The target was a bacterial four helix bundle protein: MKEESIIQKKSFAFAIEIYHLSKQLVAKKQFSIADQILRSGTSIGANVEEGHGGHSLKEFSLRISTAYKEAGETRYWLKLLMATGSLSEDQAGKLRTLSLEP

The starting nanobody, numbered sequentially along its chain, was: QVQLVESGGGSVQAGGSLRLSCAASGSISNILIMGWFRQAPGKEREGVAALVVRGDLTYYADSVKGRFTVSLDNAKNTVYLQMNSLKPEDTALYYCAADEPPTGSDYDLSDYNYWGQGTQVTVSA

Structure prediction before any mutation:
Amino acid sequence: MKEESIIQKKSFAFAIEIYHLSKQLVAKKQFSIADQILRSGTSIGANVEEGHGGHSLKEFSLRISTAYKEAGETRYWLKLLMATGSLSEDQAGKLRTLSLEP
Amino acid sequence: QVQLVESGGGSVQAGGSLRLSCAASGSISNILIMGWFRQAPGKEREGVAALVVRGDLTYYADSVKGRFTVSLDNAKNTVYLQMNSLKPEDTALYYCAADEPPTGSDYDLSDYNYWGQGTQVTVSA
């Protein structure tokens, strides 16, 4: 039985951190950005899982490429939150190490 | 920008093994996925195996699961396809391909960006 991949583990851990960040933002009534980053940030792992379970190379490639695209969008939101003081350096560092970004 | 050079093809008897190599060069820092495709005479090209370059997630076609293994040597920027328990139906021209992450307006996520020239694998009964 194949062990869970590094990308699967990292993208799930990333989703957990994004979930917590989203809850913090909601508590500060930053609803719009919370919703945006939750959608994009959890979509990374969701697409990785869809690719892993895919039945064709095309599906695999499409899902992984989509996961990377969602990672890019999420990174933009994180940069915005850092620039506006809504993201702690500790959280930013943790998310950076879990990112799919090169 | 990216050049892919396959090697390792040849002729073997059924049950034998071959190891294909695909050396990547050029502007390779952005490659996301590398994979192997094959095309037999009179048939459409089909995906065989692929891996995510900066992860260890892999894909295998059902017809090759358990017999083929794709792997990456990051130091040499080389992707391998280890083919064991070869069957006559594995006879084909094997292509290495590489895909980059999508950029701005480019949304064709299903096509690979770069292709090698192919290396022939022939499996005799």

All structures and binding outcomes described here were computed, not measured.

The first mutant, E100L/P101R/D106S, was predicted to bind more tightly than the starting design. All three mutations lay in CDR3, at positions with no steady target contact. R101 now formed a salt bridge with target E101, while L100 and S106 stayed off the target. Nearby, binder D99 gained a hydrogen bond to target S65, and binder P102 shifted from target S65 to Y68. The new charge pair was a plausible source of the gain, although it was not tested alone. This mutant became the parent.

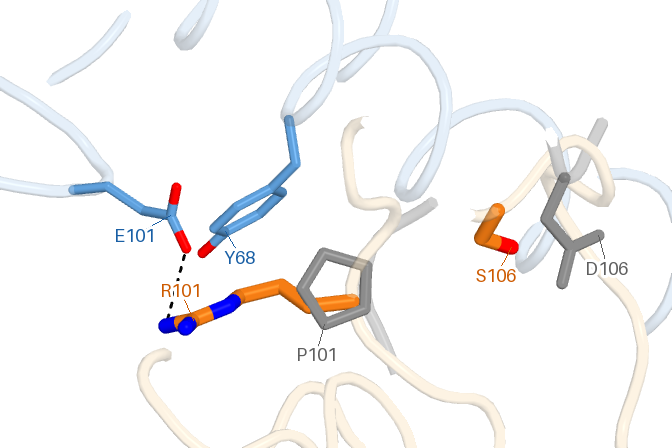
P101R and D106S are shown with target Y68 and E101, with old side chains in gray, new ones in orange and target residues in blue. Here and below, any dashes link polar atoms that lie close in one sampled model; the text goes by what most predictions agree on, which may be fewer bonds.

For binding the target, S110G/D111I/Y112F in CDR3 was expected to be superior to the parent. S110 had rested against target S61 and L62, whereas G110 hydrogen-bonded through its backbone to target S61 and S65. Removing the side chain may have let the loop lie closer to the helix. F112 lost the tyrosine's hydrogen bond to target S61 but still packed against target L57 and S61, and position 111 made no steady contact before or after. All three mutations were carried forward.

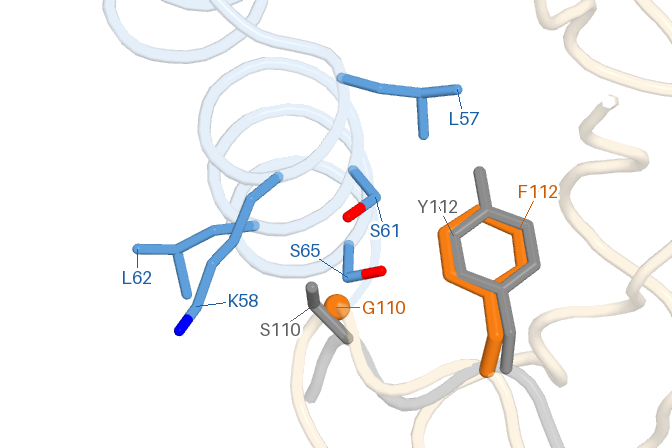
S110G and Y112F are shown with target L57, K58, S61, L62 and S65.

The D56R/L109F/F112L variant was predicted to bind much worse than the parent. In CDR2, arginine lost the hydrogen bond that D56 had made to the backbone of target I6, along with the contact to target S5. A carboxylate can accept a hydrogen bond from a backbone amide, which arginine's side chain cannot. In CDR3, F109 touched the same residues as the leucine had, but L112 no longer reached target L57. Either loss could have contributed, and the parent was retained.

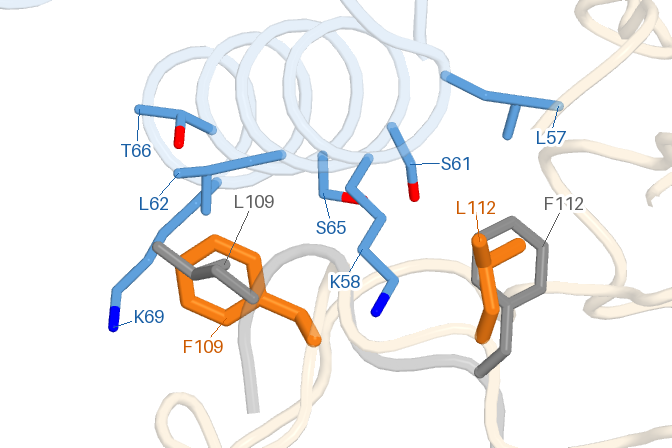
L109F and F112L are shown with target L57, S61, L62, S65, T66 and K69.

L109V/G110N/F112I was modelled as a looser binder than the parent and was dropped. V109 met target L62 in place of S65, T66 and K69, N110 lost the glycine's backbone hydrogen bonds, and I112 only grazed target S61. This stretch of CDR3 appeared to have loosened its hold on the helix, though no single mutation could be blamed.

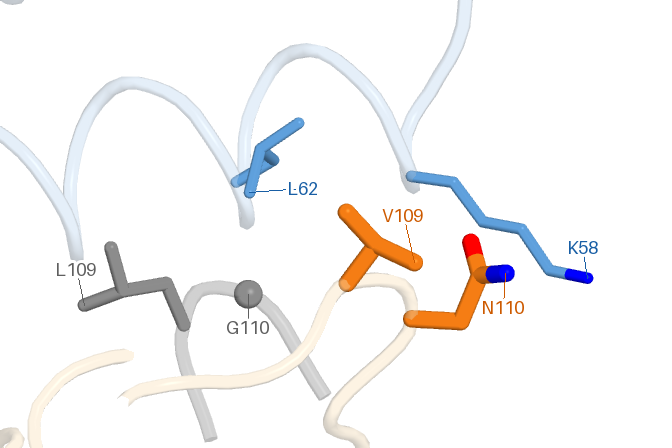
L109V and G110N are shown with target K58 and L62, with the old binder laid onto the new pose.

In predicted binding, I28T/G104Y was on par with the parent, which was kept. Position 28 in CDR1 had no steady contact with either side chain, and Y104 in CDR3 merely brushed target K69, as the glycine had. The added ring thus found little to pack against.

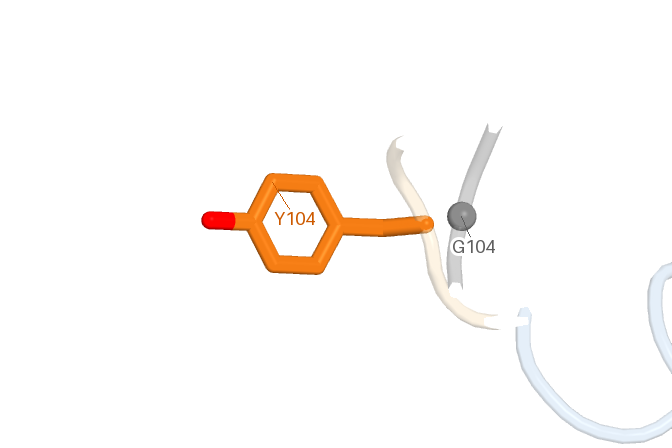
G104Y is shown, with no target residue close enough to be drawn.

The D56F/Y59L/G104W variant was computed to bind far more weakly and was rejected. F56 lost target S5 and the hydrogen bond to the target I6 backbone. L59, also in CDR2, still packed against target S56, L57 and F60, but lacked the tyrosine's hydrogen bond to the backbone of target L57. Binder G110 lost its hydrogen bonds as well. W104 reached target E73 and Y76, yet this extra nonpolar contact apparently could not replace the polar anchors.

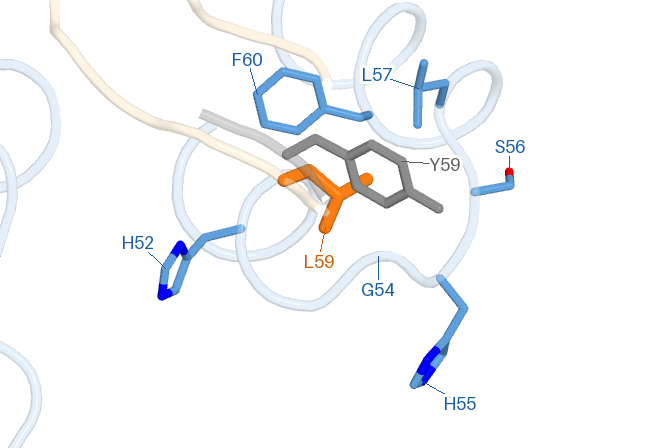
Y59L is shown with target H52, G54, H55, S56, L57 and F60.

L57F/L109T was predicted to loosen binding and was not kept. Binder L57 in CDR2 had packed against target H52, F60 and I64, and phenylalanine extended this to target S5, I7, Q8, V48 and G51. Meanwhile the shorter, polar T109 only skimmed the helix on which leucine had rested. The loss at 109 may have outweighed the broader contact at 57, or the ring may itself have fitted poorly.

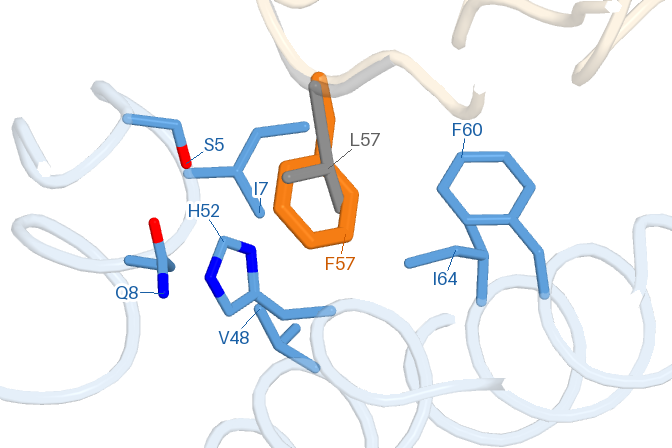
L57F is shown with target S5, I7, Q8, V48, H52, F60 and I64.

G55P/G110A was expected to be far inferior to the parent as a binder and was discarded. P55 in CDR2 lost a slight contact with target I7, and proline may have strained the loop. A110 packed against target S61 and L62, much as serine had, without the glycine's hydrogen bonds to target S61 and S65. This suggested that even a methyl group held the backbone away from the helix.

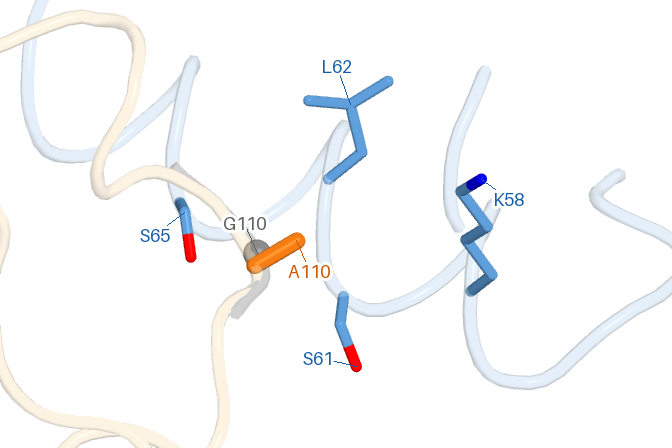
G110A is shown with target K58, S61, L62 and S65.

The D99L/Y107S variant was predicted to bind the target better than the parent. In CDR3, L99 gave up the aspartate's hydrogen bond to target S65 and lay only lightly against target S61 and S65, while position 107 made no steady contact in either form. The contacts did not explain the gain, although removing a charge beside the interface may have lowered the cost of shedding water. This mutant became the new parent.

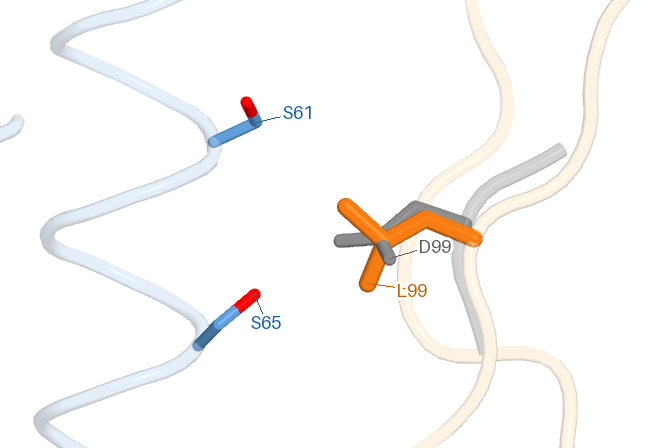
D99L is shown with target S61 and S65.

Y59V/P102A/G104L was computed to be a looser binder than this parent and was set aside. V59 lost target S56 and the hydrogen bond to the target L57 backbone. A102 in CDR3 kept target K69 but lost the aromatic ring of target Y68, a good partner for proline. L104 reached target G72 and E73, but added contact at this position again failed to offset the accompanying changes.

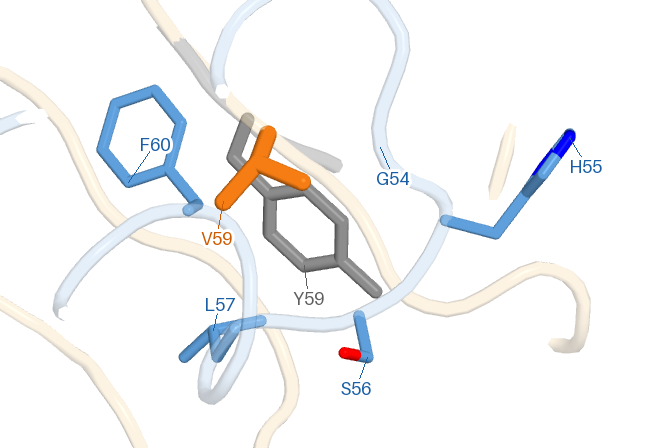
Y59V is shown with target G54, H55, S56, L57 and F60.

In modelled binding, L32P/P102N/F112I was far inferior to the parent, which remained in place. P32 in CDR1 still met target Y68, but neither N102 nor I112 held any steady contact, so CDR3 lost packing at two separate points. Like the earlier aliphatic replacements at 112, isoleucine missed target L57, which suggested that the reach of an aromatic ring was needed.

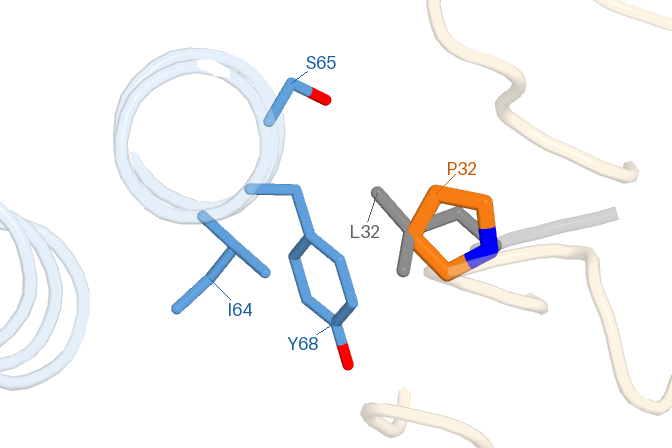
L32P is shown with target I64, S65 and Y68.

The L32F/A50V/Y59T variant was predicted to bind much worse and was not adopted. F32 added target I64 and S65 to its contact with Y68, and V50 in CDR2 kept the alanine's partners, target L57 and F60. T59, despite its hydroxyl, lost target S56 and the backbone hydrogen bond, presumably because it was too short. Binder I33 also lost target F60, and framework residue F37 lost target L57, so the larger residues may have disturbed neighbouring packing.

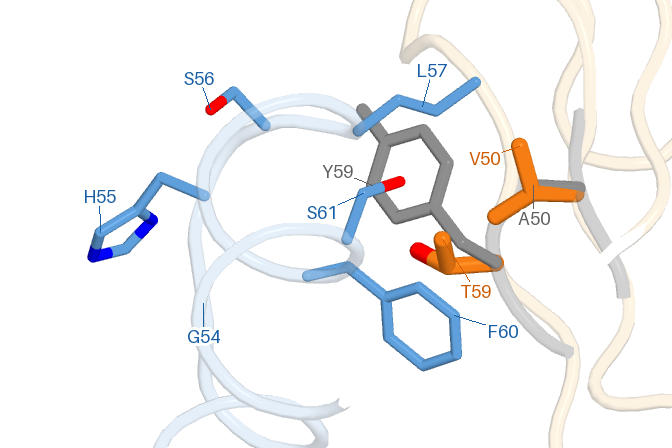
Y59T and A50V are shown with target G54, H55, S56, L57, F60 and S61.

L99K/R101P/S106D was expected to weaken binding relative to the parent and was dropped. Restoring proline at 101 exchanged the salt bridge with target E101 for packing on target Y68. K99 placed a charge near target S61 and S65 while hardly touching them, and D106 only grazed target K69. The result was consistent with a useful salt bridge, but the new charges may also have carried a cost.

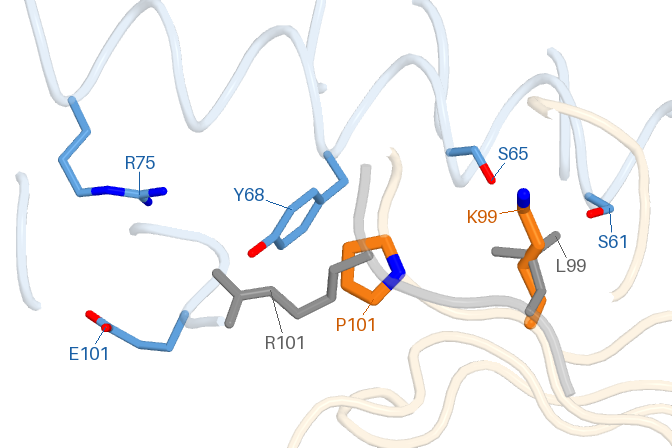
R101P and L99K are shown with target S61, S65, Y68, R75 and E101.

For binding the target, I33R/Y59N was predicted to be far inferior to the parent and was rejected. The complex could not be modelled with confidence, so no new contacts could be assigned. In the parent, I33 of CDR1 packed against target F60, S61 and I64, and Y59 also lay against target F60. Placing charged and polar groups on this largely hydrophobic patch was a plausible cause.

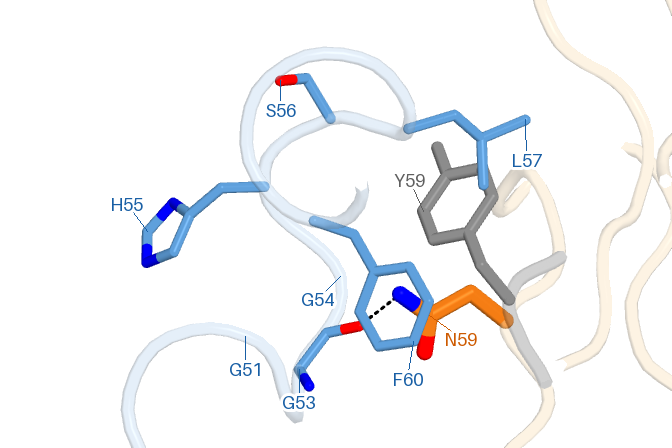
Y59N is shown with target G51, G53, G54, H55, S56, L57 and F60.

The Y59P/G104S/L109I variant was computed to bind less well, leaving the parent unchanged. S104 remained marginal, and I109 kept target S65 and K69 while adding L62. P59 lost target S56 and the backbone hydrogen bond, and binder F37 and F112 both lost target L57. The missing tyrosine was therefore the likeliest explanation.

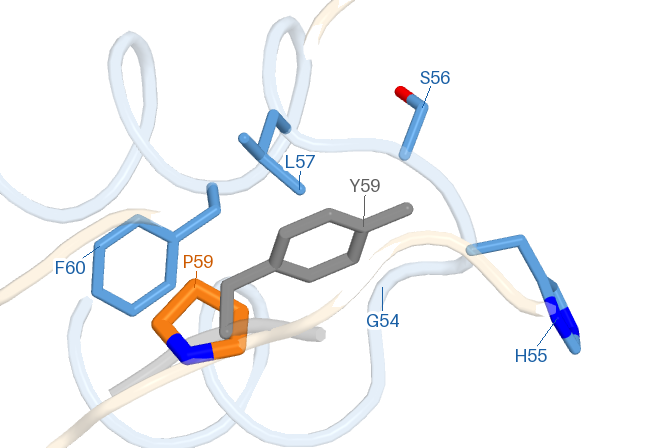
Y59P is shown with target G54, H55, S56, L57 and F60.

I33S/D56R/T58F was modelled as a looser binder than the parent and was discarded. The small, polar S33 lost target S61 and I64 and scarcely reached target F60. R56 again failed to hydrogen-bond to the target I6 backbone. F58 in CDR2 was as peripheral to target F60 as the threonine had been, and so seemed to offer no compensation.

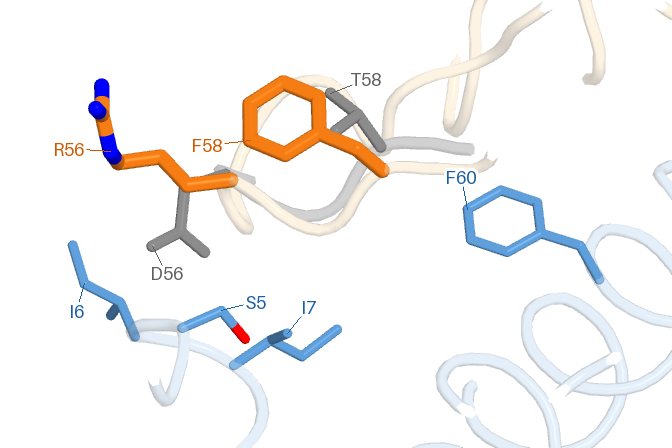
D56R and T58F are shown with target S5, I6, I7 and F60.

In expected binding, I33K/L57I/T58D fell far below the parent and was not kept. K33 hydrogen-bonded to target S61 and S65 but lost target F60. I57 kept the leucine's contacts and added target I7, while D58 stayed at the edge of target F60. Elsewhere, binder G110 lost its bond to target S65. The lysine's hydrogen bonds may not have repaid the cost of bringing a charge onto a hydrophobic surface.

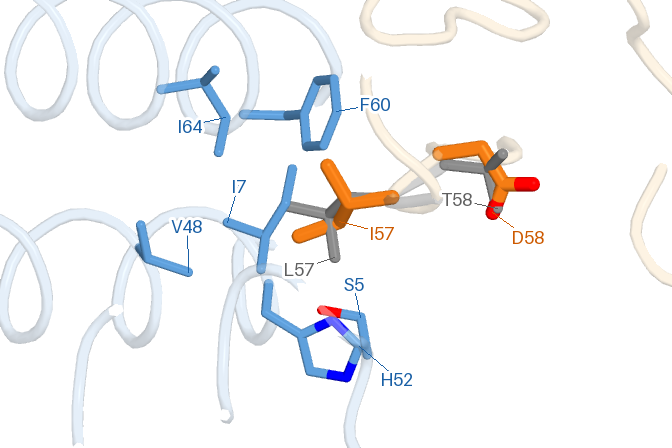
L57I and T58D are shown with target S5, I7, V48, H52, F60 and I64.

The S106N/S107H/D108N variant was predicted to bind about as well as the parent, which was retained. In CDR3, N106 gained a hydrogen bond and packing with target K69, while positions 107 and 108 stayed out of steady contact. A bond to a flexible surface lysine competes with water, which may explain why it added so little.

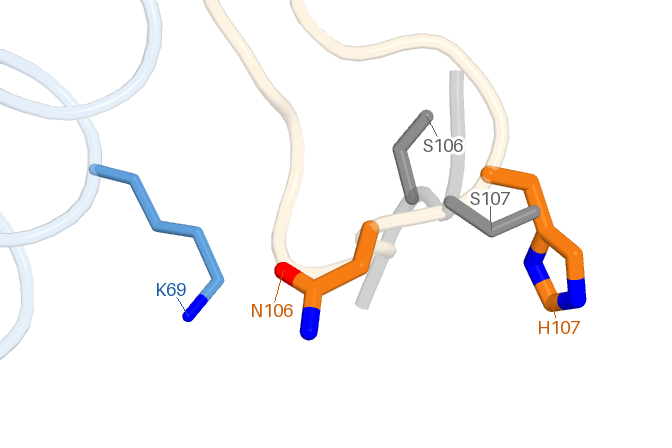
S106N and S107H are shown with target K69.

The best design overall carried D99L/E100L/P101R/D106S/Y107S/S110G/D111I/Y112F, all in CDR3. Its interface was modelled with confidence, and it was predicted to bind far better than the starting design. Its sequence was: QVQLVESGGGSVQAGGSLRLSCAASGSISNILIMGWFRQAPGKEREGVAALVVRGDLTYYADSVKGRFTVSLDNAKNTVYLQMNSLKPEDTALYYCAALLRPTGSSSDLGIFNYWGQGTQVTVSA

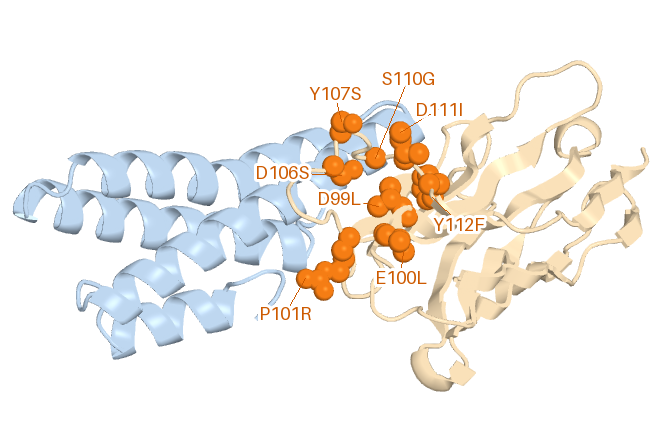
The final complex is shown with the target in pale blue, the binder in pale orange and the side chains that differ from the start as orange spheres.

Because mutations were always made in groups, the preferences at individual positions remained inferences. The predictions favored hydrophobic cover for target L57, F60 and I64, supplied by binder I33, F37, A50 and L57 and by the ring of F112. Farther along the helix, they favored binder L32 and P102 against target Y68, and L109 against target S65 and K69. The preferred polar anchors were binder D56 and Y59, bonded to the backbones of target I6 and L57 respectively, a glycine at 110 whose backbone could reach target S61 and S65, and an arginine at 101 paired with target E101. Leucine was preferred to a charged residue at 99, whereas positions 28, 104 and 106 to 108 appeared tolerant. The predictions argued against replacing Y59 or D56, putting charged or polar residues at 33, adding any of the tested side chains at 110, or exchanging the ring at 112 for an aliphatic group. Extra contacts did not make up for losing these features.